# Fitting a minibinder to a charged, aromatic surface

How does a binder cover exposed aromatic rings while accommodating the charges around them? That is the problem posed by this excisionase-family DNA binding domain protein from Sporomusaceae, where a tryptophan and a tyrosine sit on a helix among mostly basic neighbors.

Target sequence: MTCKCGIDLTPKAKFCPECGTPAPKPEPLKESKIEEILTTYEAAEFLKISRWKIYDLIRKKQIPFKEVGTQKRFVKARLIEWMQV

Starting binder, 93 residues: SYKMIADDIYEEVKNNNLSEKTLAYYLEIIIMIYLDVFNNPEIEADREFLIILADAAELTAYKYAQKTDDEEEKTDALELARYIVEEVEQYLN

Predicted complex (target, then binder):
């Protein structure tokens, strides 16, 4: 990785030591569908639990979701992060 | 209105031999109404409505469980309906 000022940066560098410019962002891993939005049914399939367990987690306020009108929507990336906690 | 929807579902479930798919659909509607009412204090819910909602949840989950071959689905549906009934009873008492 090379800074705009011509100094080589380590792969972990967040800032250039010479100019203070934020390091160029590494090209993201081939992640597709991180922004994928799931219905309750799809979230249950993704998490490999029953839809009723999804509703129970919603009741307990223990799963990240967004309301769109009366419907629940789940961002797949947020579910992945939630599972790691 | 939520009360009319819950009452219609209760009557349909009580009076008809419905498929697993239809019972699951109705149960989801009942659960969504419950979640909306109990998470939004601005939604008015009288005693009669809450009783109908609890009765609909209990009956629909019971009949769904009779038609479901998946033990996890059956157990989870019945457990969630029980929580709904218990919360309504606590709210009214």
């Amino acid at each position: 990785m090379t800074c705009k000022c011509g100094i080589d940066l380590t792969p972990k560098a967040k800032f250039c030591p010479e100019c203070g410019t934020p390091a160029p962002k590494p090209e993201p891993l081939k992640e597709s569908k991180i922004e994928e939005i799931l219905t309750t049914y799809e979230a249950a399939e993704f998490l490999k639990i029953s839809r009723w367990k999804i509703y129970d987690l919603i009741r307990k306020k223990q799963i990240p979701f967004k309301e769109v009108g009366t419907q629940k929507r789940f961002v797949k990336a947020r579910l992945i992060e939630w599972m790691q906690v | 209105s939520y009360k009319m929807i819950a009452d219609d579902i209760y009557e349909e479930v009580k009076n008809n031999n419905l498929s697993e798919k239809t019972l699951a659909y109705y149960l989801e509607i009942i659960i969504m109404i419950y979640l909306d009412v109990f998470n939004n204090p601005e939604i008015e819910a009288d005693r009669e409505f809450l009783i109908i909602l609890a009765d609909a949840a209990e009956l629909t989950a019971y009949k769904y469980a009779q038609k479901t071959d998946d033990e996890e689905e059956k157990t989870d549906a019945l457990e969630l309906a029980r929580y709904i009934v218990e919360e309504v009873e606590q709210y009214l008492n």

Every structure and binding outcome here is computed, not measured. Each mutant is compared with the baseline, the best design so far. Residues belong to the binder unless marked as the target's.

## Around the target's tryptophan

With p.Leu27Val and p.Glu73Trp, affinity will probably fall sharply. Leu27 on helix 2 and Glu73 on helix 4 both touch target Trp52, and Glu73 also forms a salt bridge with target Arg51. The mutant has no reliable docking position, so its contacts cannot tell us which swap matters.

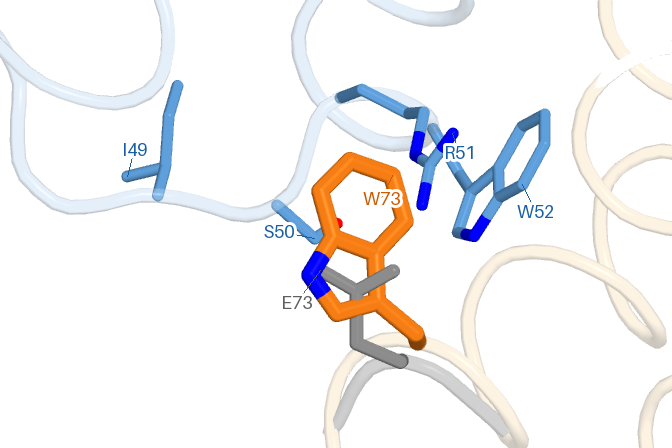
The p.Glu73Trp swap, overlaid on the baseline pose near target Ser50, Arg51 and Trp52, with old side chain gray, new orange and target residues blue. Only one of the repeated predictions is pictured each time, with dashes for its possible hydrogen bonds; the text counts only contacts that most of the models share.

Once p.Ala24Gln, p.Asp76Tyr, p.Leu80Phe and p.Tyr83Thr are introduced, predicted binding becomes much weaker. The original residues meet target Trp52, Ser50, Asp56 and Arg59, respectively. Placement is now uncertain, perhaps because the larger side chains crowd the target helix.

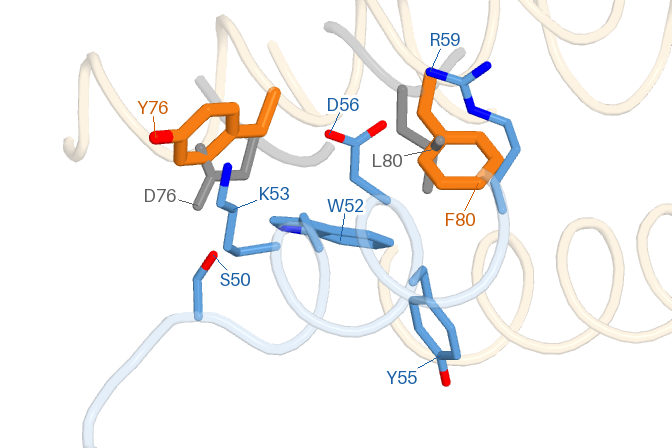
The p.Leu80Phe and p.Asp76Tyr swaps near target Ser50, Trp52 and Asp56.

For p.Glu28Ile, p.Leu35Ile, p.Glu79Arg and p.Leu80Val, the computed outlook is strongly negative. Glu28 pairs with target Arg51 and hydrogen-bonds to target Tyr55; isoleucine can do neither. Arg79 also puts positive charge near target Lys53. Either could contribute, but no dependable complex emerges.

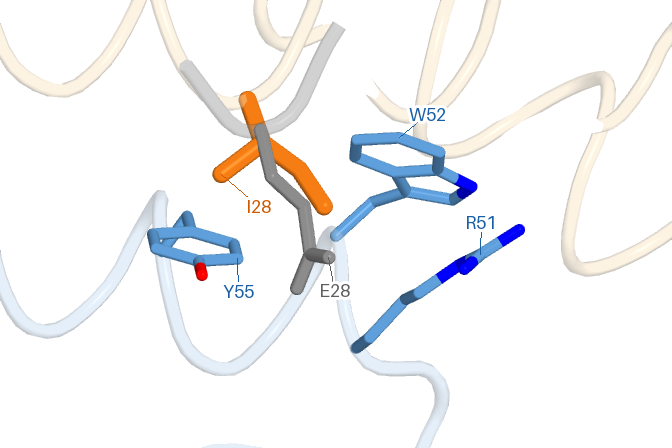
The p.Glu28Ile swap near target Arg51, Trp52 and Tyr55.

The predicted verdict on p.Leu27Ile, p.Ile31Phe, p.Tyr64Phe and p.Asp76Gln is greatly reduced binding. All the original residues touch target Trp52, so reshaping them together may spoil the ring's pocket. The new arrangement is unresolved.

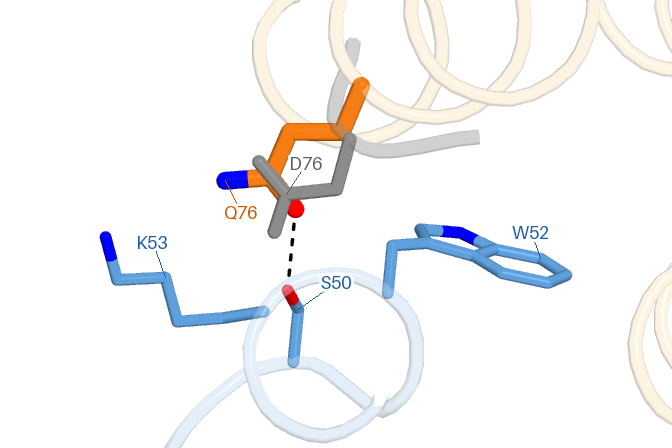
The p.Asp76Gln swap near target Ser50, Trp52 and Lys53.

## From the pocket to the outer contacts

Carrying p.Asn39Tyr and p.Tyr64Leu, the binder is expected to hold far more loosely. Asn39 hydrogen-bonds to target Lys61, and Tyr64, on helix 3, to target Trp52. Leucine cannot supply that side-chain bond, though without a credible pose the cause stays open.

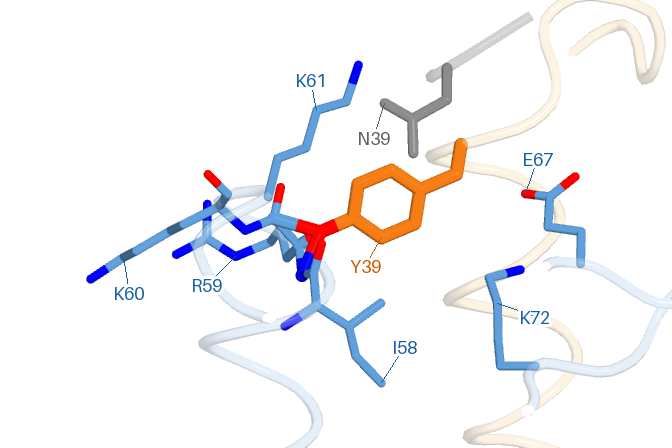
The p.Asn39Tyr swap near target Arg59, Lys61 and Glu67.

For this binder, p.Asp76Pro with p.Leu80Val is predicted to hinder binding. Asp76 hydrogen-bonds to target Ser50, and Leu80 rests on target Asp56. Proline and valine both suit helices poorly, which may explain why the mutant docks uncertainly.

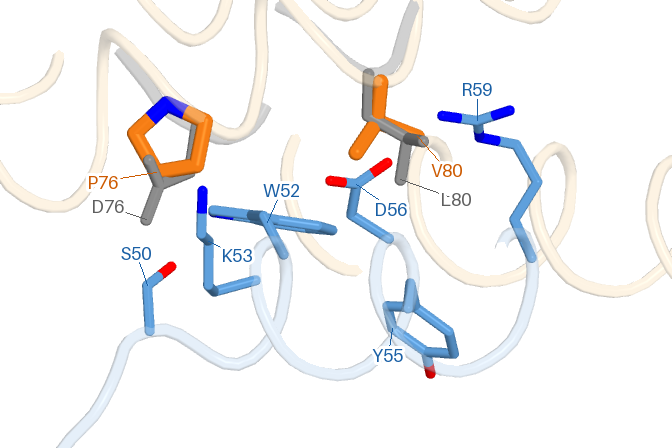
The p.Asp76Pro and p.Leu80Val swaps near target Ser50, Trp52 and Asp56.

With p.Tyr34His and p.Tyr83Phe, affinity will probably drop steeply. Both tyrosines lie against target Arg59. Both replacements are still aromatic, yet no trustworthy pose remains, and the old contacts do not explain why.

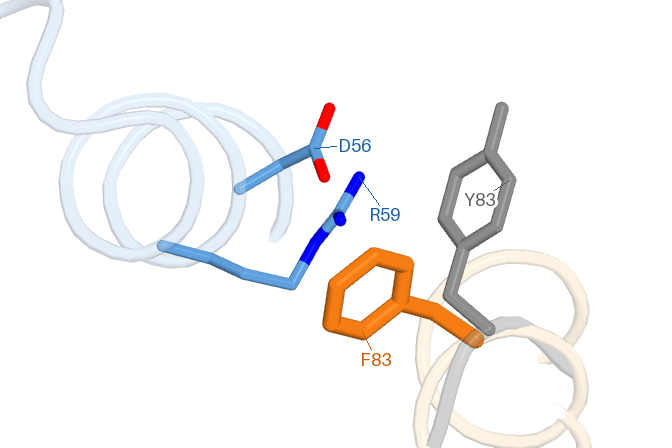
The p.Tyr83Phe swap, overlaid on the baseline pose near target Asp56 and Arg59.

Once p.Glu72Arg and p.Glu73Gln are introduced, the model gives a much weaker binder. Glu72 only grazes target Ile49 and Ser50, while Glu73 pairs with target Arg51. Together the swaps make this patch more positive, plausibly repelling the basic site, though the mutant cannot be placed reliably.

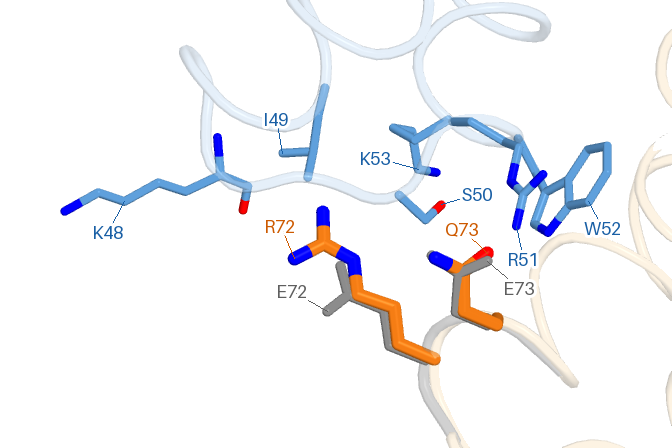
The p.Glu73Gln and p.Glu72Arg swaps, overlaid on the baseline pose near target Lys48, Ser50 and Arg51.

The computed outlook for p.Ile31Lys with p.Tyr83Asn is strongly negative. Ile31 covers target Trp52 and Tyr55, and Tyr83 meets target Arg59. The new pose is doubtful, but burying lysine's charge between those rings would likely be costly.

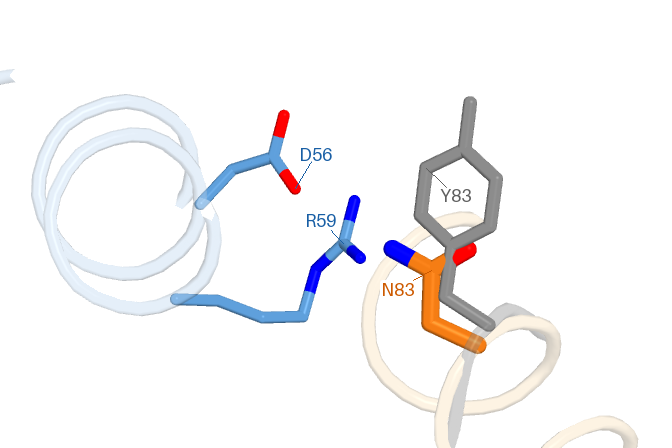
The p.Tyr83Asn swap, overlaid on the baseline pose near target Asp56 and Arg59.

The predicted verdict on p.Leu35Asn and p.Glu79Asp is reduced binding. Leu35 lies against target Arg59, and Glu79 just reaches target Lys53. Shorter, polar replacements may fall short of these partners, although docking is too uncertain to tell. The starting design remains the baseline.

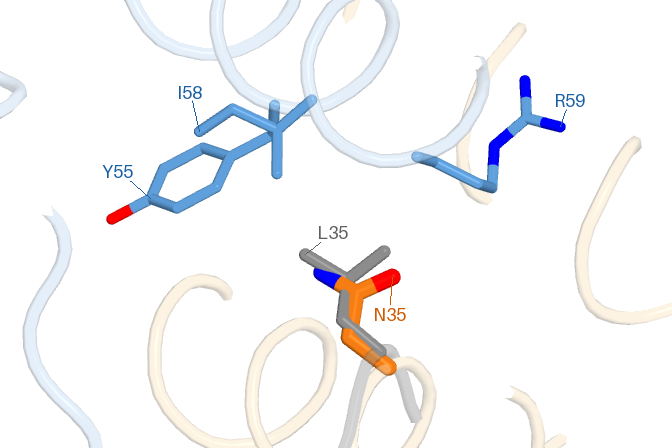
The p.Leu35Asn swap near target Tyr55, Ile58 and Arg59.

## Beside the target's Tyr55 and Arg59

Given p.Asp8Arg and p.Met32Leu, the binder is expected to grip more tightly. Position 8, on helix 1, makes no lasting target contact in either form. On helix 2, Met32 only brushes target Tyr55 and Thr70, whereas Leu32 sits against the Tyr55 ring; Asp76 also gains contact with target Lys53. Better hydrophobic fit is a plausible cause, though the swaps are not tested separately. Both enter the baseline.

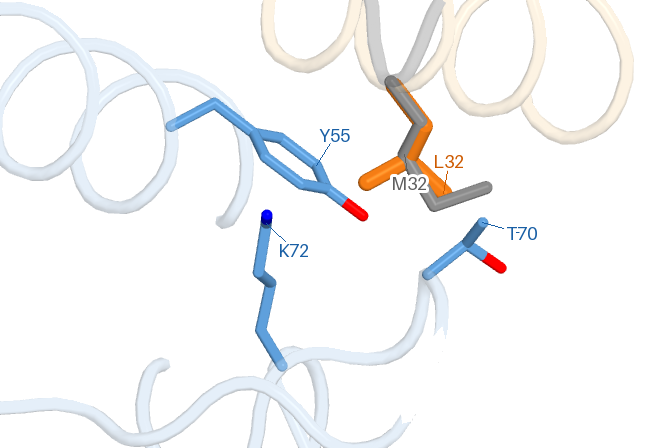
The p.Met32Leu swap near target Tyr55, Thr70 and Lys72.

Together, p.Tyr83Gly and p.Glu87Asp are predicted to help binding. Glycine gives up most of the tyrosine's contact with target Arg59, while Asp87 forms a salt bridge to it that Glu87 did not. Elsewhere, Glu79 pairs with target Lys53 and Leu80 reaches target Tyr55. Removing the side chain at 83 may clear the arginine's path to the acid, one helical turn along. Both swaps are kept.

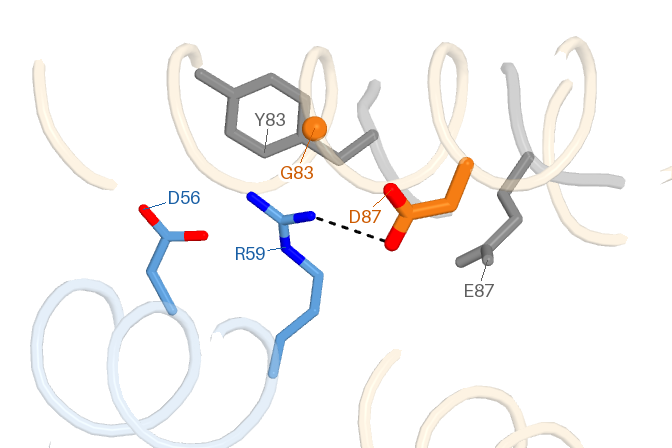
The p.Tyr83Gly and p.Glu87Asp swaps near target Asp56 and Arg59.

## The tryptophan pocket and its flanks

With p.Glu73Met and p.Ala77Thr, affinity will probably stay about the same. Met73 loses the salt bridge to target Arg51 and the hydrogen bond to target Trp52, but lies against that ring and target Ser50. Thr77 touches the ring as alanine did. Tyr64 and Asp76 lose some packing, while Glu28 gains a hydrogen bond to target Tyr41 and the Gly83 backbone one to target Arg59. Gains and losses seem to cancel, and the baseline stands.

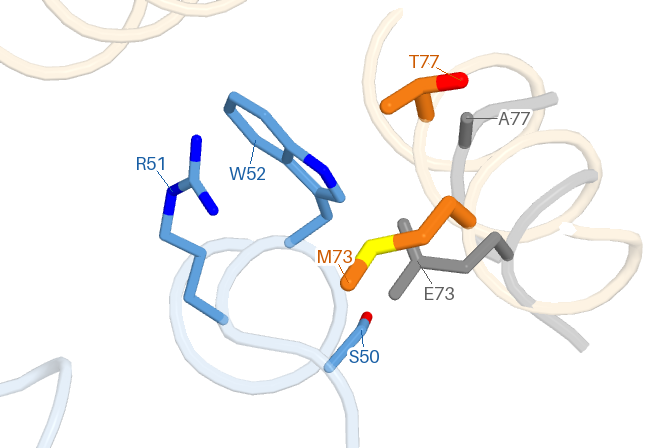
The p.Glu73Met and p.Ala77Thr swaps near target Ser50, Arg51 and Trp52.

Once p.Asn39Trp, p.Asp76Phe, p.Ala77Phe and p.Ile84Thr are introduced, predicted binding becomes far weaker. Asp76 and Ala77 border target Trp52, where added rings may not fit, and phenylalanine cannot hydrogen-bond to target Ser50. No convincing pose survives to separate these effects from the outer swaps.

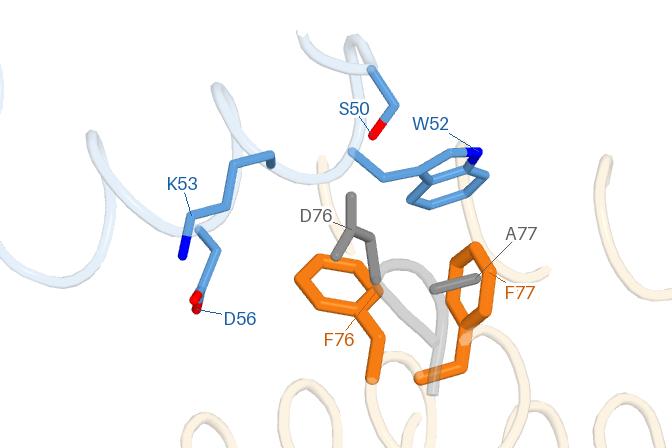
The p.Asp76Phe and p.Ala77Phe swaps near target Ser50, Trp52 and Lys53.

For p.Glu28Arg with p.Ala77Gln, the computed outlook is strongly negative. Arginine replaces the acid paired with target Arg51, and glutamine adds bulk beside target Trp52. Repulsion and crowding are reasonable guesses, as the docking is unresolved.

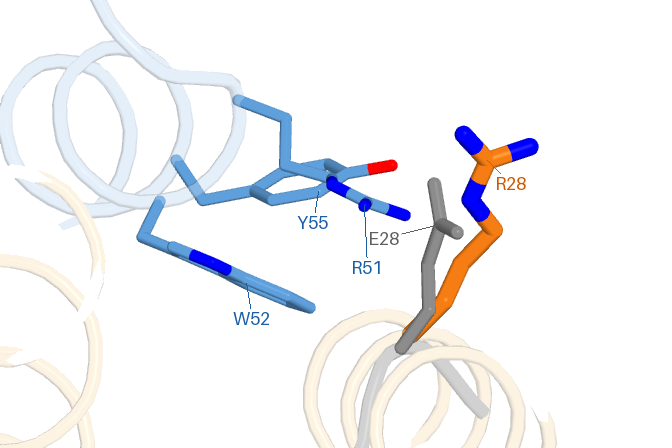
The p.Glu28Arg swap, overlaid on the baseline pose near target Arg51, Trp52 and Tyr55.

The predicted verdict on p.Leu27Ser and p.Asp87Pro is reduced binding. Ser27 still touches target Trp52, but Pro87 loses the salt bridge to target Arg59. Ile31 also slips off target Trp52, and Leu32 off target Tyr55, suggesting a looser fit across the site. The mutant is set aside.

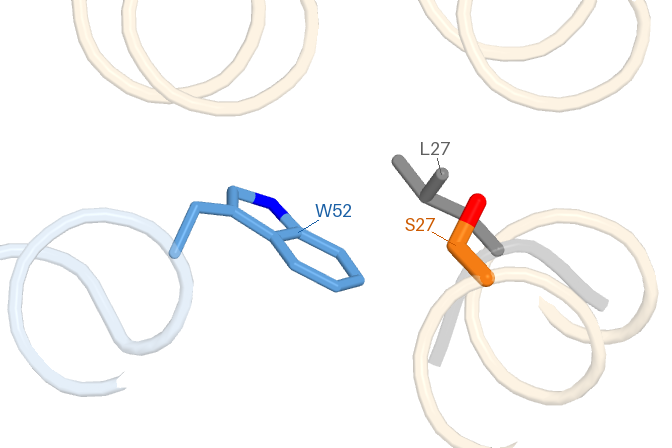
The p.Leu27Ser swap beside target Trp52.

With p.Leu27Phe, p.Tyr34Phe, p.Thr60Ser and p.Gln90Arg, the binder is expected to hold more tightly. Phe27 takes over leucine's contact with target Trp52, and Phe34 keeps tyrosine's with target Arg59, which gains a hydrogen bond from the Gly83 backbone. Positions 60 and 90 have no stable target contact before or after. A broader aromatic surface at 27 may help, but no swap can be credited alone. All four join the baseline.

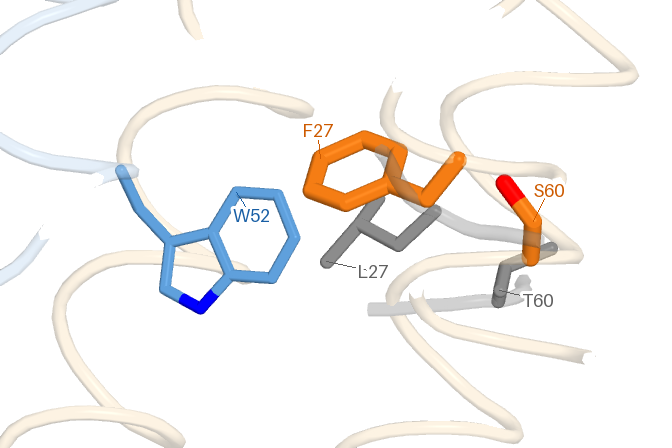
The p.Leu27Phe and p.Thr60Ser swaps, with target Trp52.

For this binder, p.Asn39Ser with p.Tyr62Arg is predicted to be roughly neutral. Ser39 gives up the hydrogen bond to target Lys61 and only skims target Glu67, while position 62 makes no consistent target contact either way. That outer bond appears dispensable, and the baseline is unchanged.

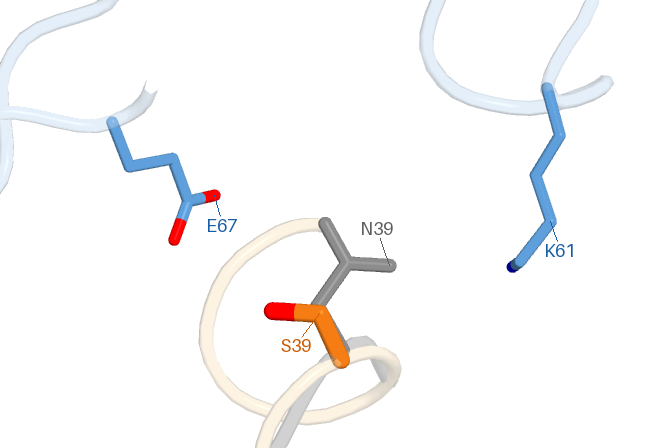
The p.Asn39Ser swap near target Lys61 and Glu67.

## What this target wants from a binder

The best design carries p.Asp8Arg, p.Leu27Phe, p.Met32Leu, p.Tyr34Phe, p.Thr60Ser, p.Tyr83Gly, p.Glu87Asp and p.Gln90Arg. Its interface is confidently modelled, and its predicted binding is far better than the starting design's.

Final sequence: SYKMIADRIYEEVKNNNLSEKTLAYYFEIIILIFLDVFNNPEIEADREFLIILADAAELSAYKYAQKTDDEEEKTDALELARGIVEDVERYLN

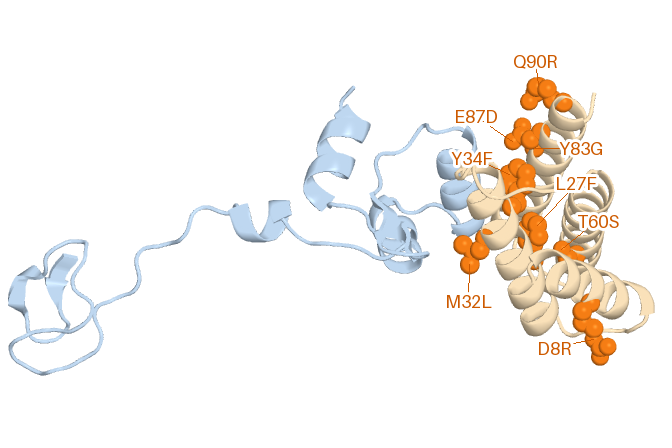
The final complex, with the target pale blue, the binder pale orange and side chains that differ from the start as orange spheres.

The predictions favor a largely hydrophobic cradle for target Trp52 and Tyr55, built from Phe27, Ile31, Leu32, Tyr64 and Leu80, with small residues at 24 and 77. Around it they favor acids: Glu28 for target Arg51, Asp76 for target Ser50, Glu79 for target Lys53 and Asp87 for target Arg59. That arginine is also flanked by Phe34 and Leu35, with Gly83 leaving room and offering its backbone. Methionine at 73, threonine at 77 and serine at 39 appear tolerated in the combinations tried.

The predictions disfavor mutants with bulky residues at 76 and 77, positive charge at 28, 31, 72 or 79, or proline in helix 4. Since every mutant combines swaps, these are leads about individual positions that single swaps would need to confirm.